Tuning a minibinder against a GmrSD N-terminal domain

The starting design is a helical, 73-residue minibinder set against a GmrSD restriction endonucleases N-terminal domain-containing protein from Gammaproteobacteria. All structures and binding outcomes here are computed, not measured.

Target: MSVNNRIPKPIDLGRTRDFRVEDAVISYRKHCEAVEAGLPLKRTVEAERYACGFPLPSFQRPAVWTTEQKAKFIESIFLGLHIGTYCVHESDWTGVAEAKIVPFSGWLLDGQQRLLTIEDYINDKFKVFDLYFSDLTKAEVRRFMNTPFKRHEVALHDEAKIKDLYNRLSFGGTAHTEDQRAV

Starting design: MDEYKEVHREISKQGDNLKAAYDAFLKMDKKYGVFSKKERDAVTKQYKKLKKKGYKSASVFSYWFYRKFVKPR

Co-folded model of the target and the binder:
């Protein structure tokens, strides 16, 4: 094996968007409104599950965060700590007269727990600092919404490559899921 | 009224289960008795609409309930 190929080239993680928590919340709310109205999803493929409006691929592991872990993540948002990034597959359409969504568009590849946690908190599922989201003042809501939460948008056209990236982005995570899940 | 917030919170605790979220609404309606017939009918209509569309998650139903009963005050 030559020296030239013993370390693979970097994976192209595509475009990085300088988004905030608010952008995930808007994505969630727009998704809910489209579903409520019976309108087709314009930006993503269909899926059985979503996190903030991003479809979860069928191979994605179940969410495993406890309420305590979720609350600590929301604390980090209020405290202005780095909350990381999340990764989606870019959304794309055919260039024909009746545009059709391209496969894999919107697939959530990293950040499932964090996005579901944001969704849960804005639905008053738990308290943070002894406050439900609905109890926050307008200033407190703005502070929460303005927290940086960058998004990577990858464009991989091969499901095997997408699965490999998903597994690698999940490398540091340890699942606490029991095999005895009821569905 | 805080009862509407409490109902929303109970609906939201049902996670990814639309049927369980609707059942939670029915339970809380019996508990608090704050919803009129017109309001109960609206909740039932929304549940049936989401169920007919094949949505199994409570998430969309929870946000709709919040917009309808909690946000307006």
């Amino acid at each position: 094996m030559s020296v030239n190929n013993r370390i693979p080239k970097p994976i192209d993680l595509g475009r990085t968007r300088d988004f905030r928590v608010e952008d995930a919340v808007i994505s969630y709310r727009k998704h809910c409104e489209a579903v409520e109205a019976g309108l087709p999803l314009k930006r993503t493929v269909e899926a059985e599950r979503y996190a903030c409006g991003f479809p979860l691929p069928s191979f994605q592991r179940p969410a495993v965060w406890t309420t305590e872990q979720k609350a600590k993540f929301i604390e980090s948002i209020f405290l202005g700590l780095h909350i990381g990034t999340y990764c989606v597959h870019e959304s794309d359409w055919t260039g024909v007269a009746e545009a059709k969504i391209v496969p894999f568009s919107g697939w959530l590849l990293d950040g499932q727990q964090r996005l579901l946690t944001i969704e849960d908190y804005i639905n008053d599922k738990f308290k943070v600092f002894d406050l439900y989201f609905s109890d926050l003042t307008k200033a407190e809501v703005r502070r929460f919404m303005n927290t940086p939460f960058k998004r990577h948008e990858v464009a991989l056209h091969d499901e095997a490559k997408i699965k490999d990236l998903y597994n690698r982005l999940s490398f540091g995570g340890t699942a606490h899921t029991e095999d005895q899940r009821a569905v | 009224m805080d009862e509407y917030k409490e109902v929303h919170r109970e609906i939201s605790k049902q996670g990814d289960n639309l049927k369980a979220a609707y059942d939670a609404f029915l339970k809380m309606d019996k508990k608090y008795g704050v919803f009129s017939k017109k309001e109960r009918d609206a909740v039932t209509k929304q549940y049936k609409k989401l169920k007919k569309k094949g949505y199994k998650s409570a998430s969309v139903f929870s946000y709709w309930f919040y917009r309808k009963f909690v946000k307006p005050r």

The binder sits across two patches. On helix 1, H8 and S12 meet target N123, while K5 and R9 form salt bridges with target D135, and R9 with D124 too. Helices 3 and 4 and the loop between them face the target helix carrying Y28, C32, V35 and E36. Each mutant is compared with the template, the best design so far.

1. S12->N/Y55->Q/V60->A. Binder S12 hydrogen-bonds to the backbone of target N123, Y55 rests on target V35, and V60 on target C32 and V35. The modeled complex suggests that these mutations leave binding about the same, so the template stays. N12 keeps the hydrogen bond and adds target K125, Q55 still meets V35, and A60 lies against V35 and E36. Binder S59 loses its bonds to target Y28, so gains and losses may cancel.

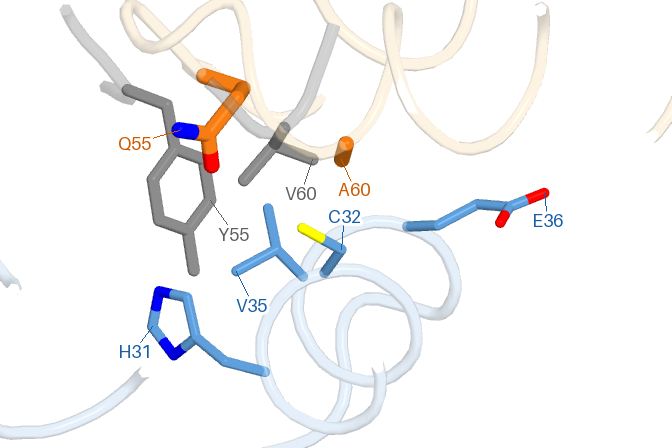
V60->A and Y55->Q near target C32, V35 and E36, with old side chains gray, new ones orange and target residues blue. Only one of the repeated predictions is pictured each time, with dashes for its possible hydrogen bonds; the text counts only contacts that most of the models share.

2. Q46->K/Y55->Q/V60->W. Binder Q46 grazes target E36, while Y55 and V60 share target V35. This trio is expected to weaken binding greatly and is dropped. The mutant finds no reliable placement. Tryptophan may be too bulky against the target helix, though it is not tested alone.

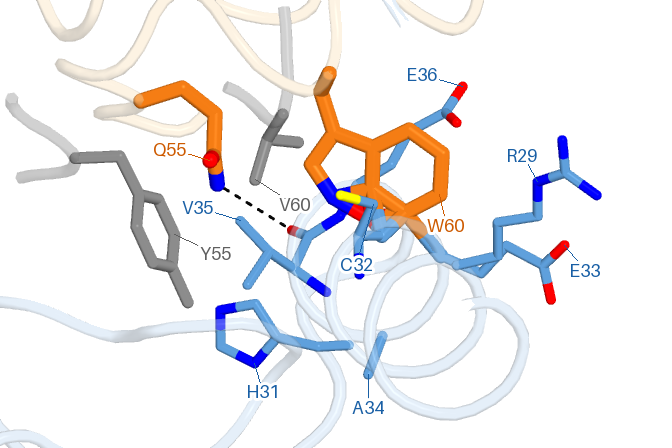
V60->W and Y55->Q near target C32, V35 and E36.

3. K5->I/S12->P/K13->R. Binder K5 pairs with target D135, S12 bonds to target N123, and K13 brushes target K125. With these in place, the target is predicted to be engaged worse than by the template, which stays. The binder shifts, and R13 reaches target T67, D120 and K125, but both salt bridges to D135 vanish. Isoleucine has no charge to offer, and proline probably distorts helix 1.

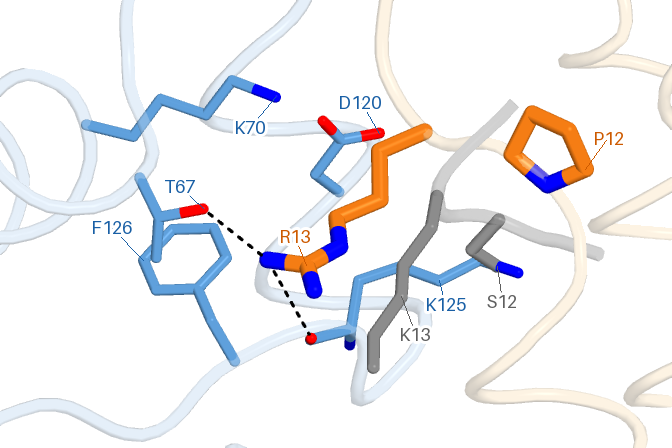
K13->R and S12->P near target T67, D120 and K125, with the old binder laid onto the new pose.

4. K53->R. This lysine on binder helix 3 only skims target G38. Predicted affinity following the mutation turns out higher, and the mutant becomes the template. R53 lightly touches target V35, G38 and L39. These contacts hardly explain the gain, though arginine's broad tip may suit the exposed backbone where the target helix ends.

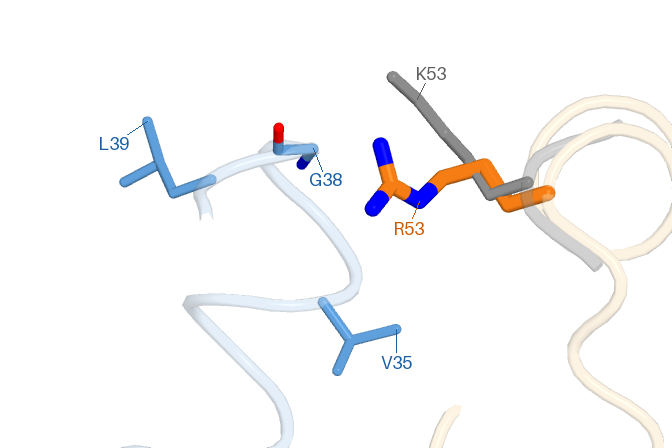
K53->R beside target V35, G38 and L39.

5. H8->F/V60->A/V70->I. Binder H8 leans on target N123, V60 on target C32 and V35, and V70 has no regular partner. The modeled complex suggests tighter binding, and all three carry forward. F8 covers both N123 and D124, A60 keeps valine's partners, and I70 grazes target S134. Binder R53 gains a bond to the backbone of target E36 and Y63 reaches target E33, while S59 loses its hydrogen bonds. Broader coverage and a closer fit may both help, but the credit cannot be divided.

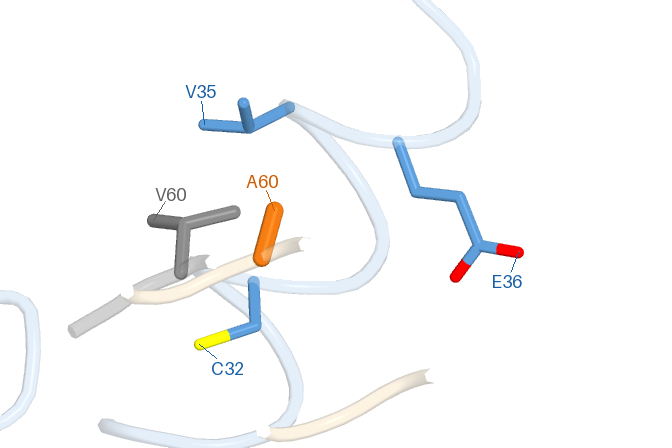
V60->A facing target C32, V35 and E36.

6. K5->M/F8->Y/R53->Y. Binder K5 holds target S134 and D135, F8 covers target N123 and D124, and R53 meets target E36 and G38. The combination is expected to weaken binding sharply and is discarded. No dependable complex emerges. Removing a positive charge from each patch plausibly loosens both at once.

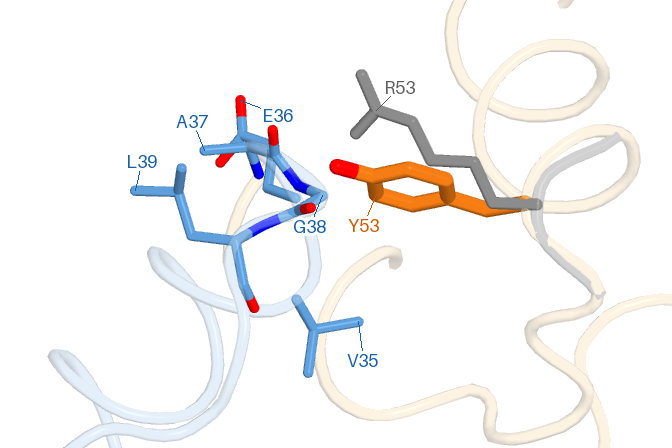
R53->Y near target E36 and G38, with the mutant laid onto the template's pose.

7. A60->S/Y63->L/I70->L. On binder helix 4, A60 touches target C32 and V35, Y63 spans target R29, C32 and E33, and I70 brushes target S134. With these mutations, predicted engagement is far worse, and the template stands. The binder's position becomes uncertain. Serine brings polarity to a greasy spot and leucine lacks a broad ring, and either could matter.

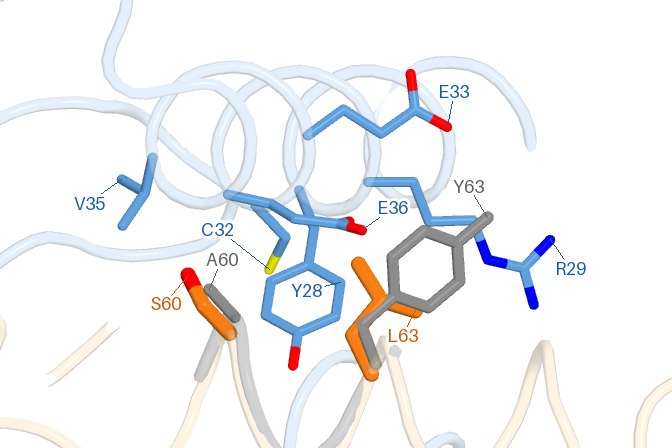
A60->S and Y63->L near target R29, C32 and V35, with the mutant laid onto the template's pose.

8. S59->N. Binder S59 now has only glancing contact with target Y28, C32 and E119. Computed affinity turns out about unchanged, so serine stays. N59 settles against Y28 without adding a hydrogen bond, suggesting that either small polar residue will do.

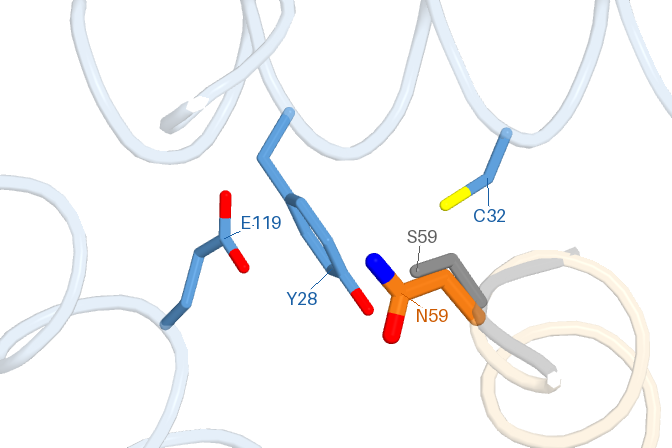
S59->N near target Y28, C32 and E119.

9. F8->M. The binder's phenylalanine lies across target N123 and D124. The modeled complex suggests that methionine loosens binding greatly, and F8 is retained. M8 only skims those residues, binder K5 loses its packing with target S134, and binder R53 trades its hold on target E36 for L39 and E46. A rigid, flat ring probably covers this surface better than a flexible chain.

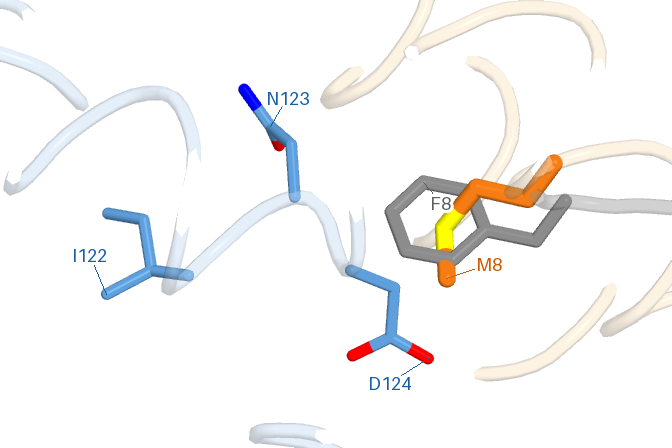
F8->M beside target I122, N123 and D124.

10. K49->Y/Y63->Q/R73->D. Binder K49 grazes target E36, Y63 lies along target R29, C32 and E33, and R73 has no lasting contact. These mutations are expected to weaken binding substantially, and none is kept. Y49 finds no partner, the backbone of D73 bonds to target K138, and Q63 bonds to target R29, I122 and N123 while leaving C32 and E33. The new hydrogen bonds apparently cannot make up for the lost ring contacts or positive charge.

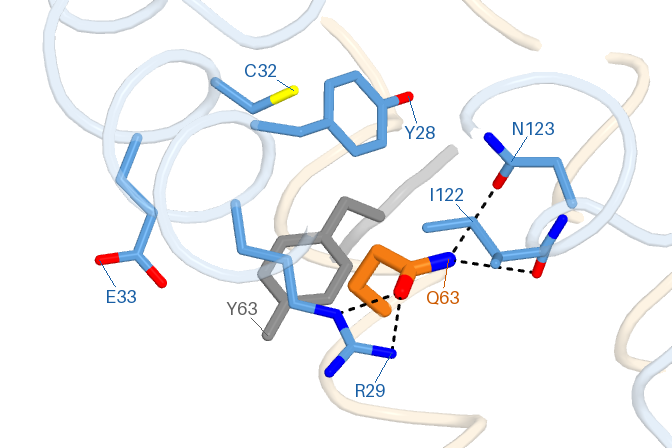
Y63->Q among target R29, C32, I122 and N123.

11. F8->W/R9->L/A60->E. Binder F8 covers target N123 and D124, R9 ties together target D124, Y132, S134 and D135, and A60 fits against target C32 and V35. With this set in place, the target is predicted to be engaged far worse, so the template holds. The binder moves: W8 keeps only N123, L9 loses every partner, E60 bonds to target H31, and K5 lets go of D135. Losing arginine's network is a likely contributor, as is a charge beside V35.

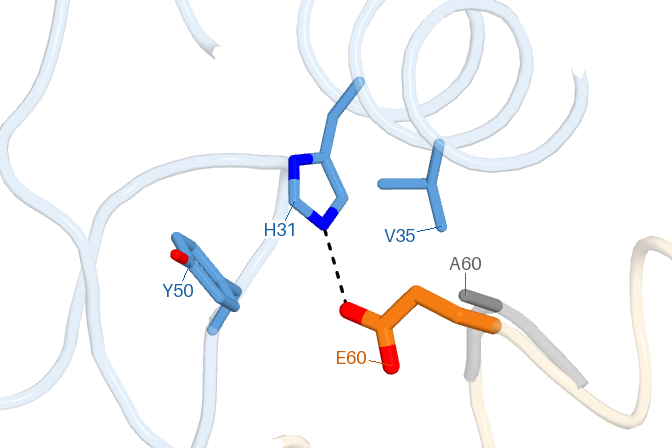
A60->E near target H31, V35 and Y50, with the old binder laid onto the new pose.

12. F61->L/Y63->F. Binder F61 makes no consistent target contact, while Y63 rests on target R29, C32 and E33. Predicted affinity turns out much lower, and the pair is set aside. F63 keeps the same partners, L61 has none, and only binder A60's contact with C32 disappears. The contacts explain little. The tyrosine hydroxyl may matter, or F61 may support the binder's fold.

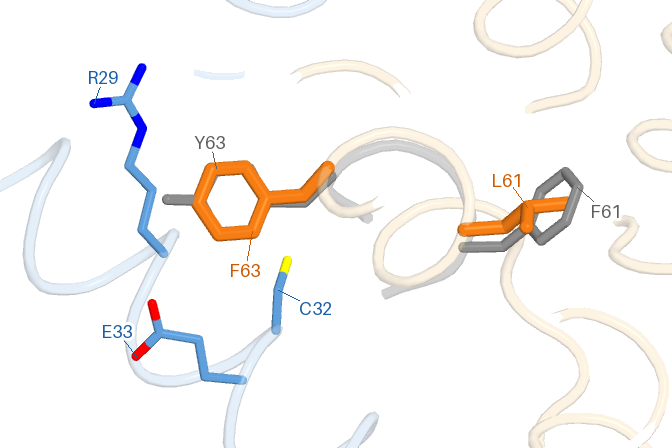
Y63->F and F61->L, shown with target R29, C32 and E33.

13. R9->H/L50->M. Binder R9 bridges target D124 and D135, and L50 brushes target V35 and E36. The modeled complex suggests far looser binding, leaving the template in place. M50 presses on V35, but H9 has no steady partner, the pose shifts, and binder K5 again releases target S134 and D135. Histidine, short and mostly neutral, probably cannot span two aspartates as arginine does.

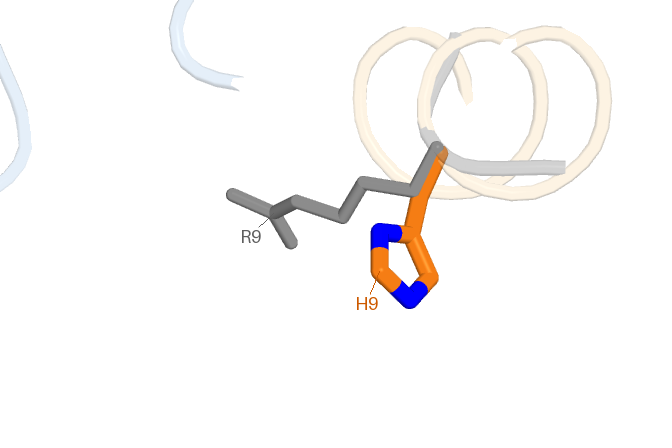
R9->H, with the old binder laid onto the new pose and no target residue close enough to draw.

14. F8->L/L50->I/Y55->F. Binder F8 sits over target N123 and D124, L50 skims target V35 and E36, and Y55 leans on V35. These mutations are expected to weaken binding severely and are not adopted. The model yields no convincing arrangement. Losing the ring at position 8 is a suspect, given the methionine result, but the other two may contribute.

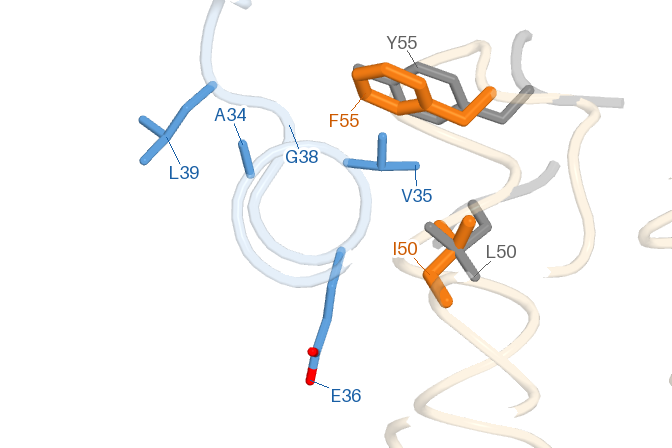
Y55->F and L50->I near target V35, E36 and L39.

15. L50->E. The binder's leucine makes only light contact with target V35 and E36. With glutamate in place, computed engagement is far worse, and leucine stays. E50 just reaches E36 and no longer touches V35. Repulsion between the two glutamates is a plausible cause, as is poorer packing within the binder.

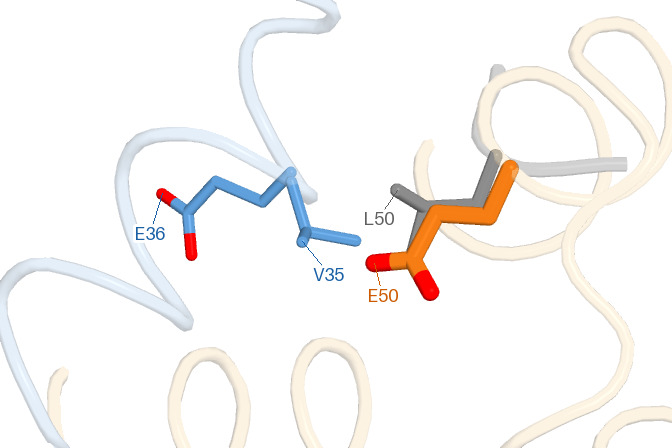
L50->E next to target V35 and E36.

16. S12->N/A58->V. Binder S12 bonds to the backbone of target N123 and touches K125, while A58 has no stable target contact. Predicted affinity turns out higher, and both mutations are kept. N12 preserves serine's contacts, V58 stays off the target, and binder S59 now rests against target Y28. Valine might steady helix 4, but the contacts do not reveal which mutation helps.

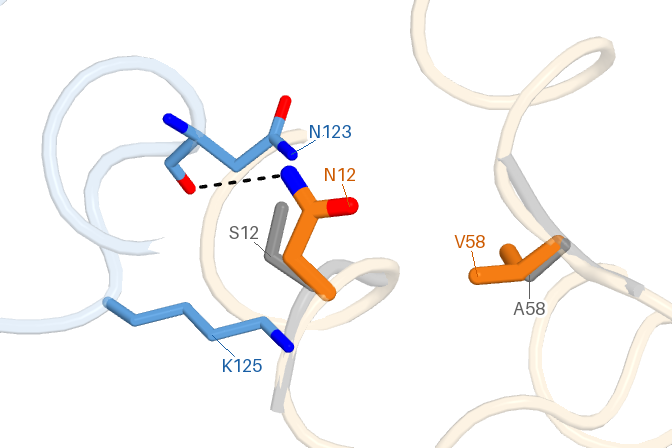
S12->N and A58->V, shown with target N123 and K125.

The best design carries H8->F/S12->N/K53->R/A58->V/V60->A/V70->I. It is predicted to bind far better than the start, with a confidently modeled interface.

Final design: MDEYKEVFREINKQGDNLKAAYDAFLKMDKKYGVFSKKERDAVTKQYKKLKKRGYKSVSAFSYWFYRKFIKPR

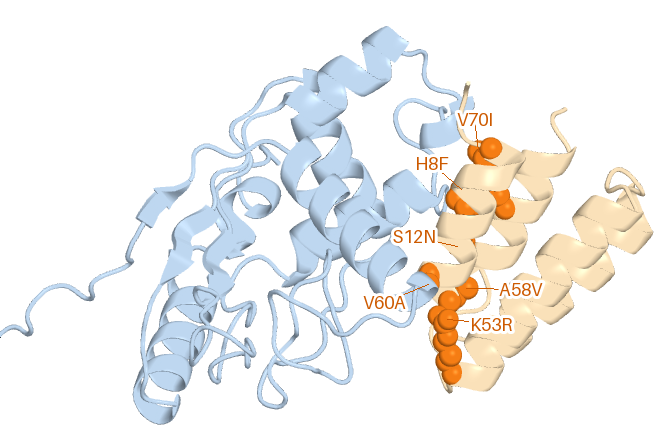
The final complex, with the target pale blue, the binder pale orange and side chains that differ from the start as orange spheres.

So what does this target want? At its D124/D135 patch, the predictions favor long, positive side chains at binder positions 5 and 9. They also favor phenylalanine at 8 over target N123 and D124, and a small polar residue at 12 to bond with the N123 backbone.

Along the target helix, they favor a small nonpolar residue at binder position 60, flanked by Y55 on target V35 and Y63 across target R29, C32 and E33. Target E36 is surrounded by binder K49, R53, W64 and R67, with arginine preferred to lysine at 53.

The clearest things to avoid are methionine at binder position 8 and an acid at 50, each tested alone. Evidence from combined mutations also cautions against removing the charges at 5 and 9, putting proline in helix 1, placing bulk or charge at 60, and replacing Y63.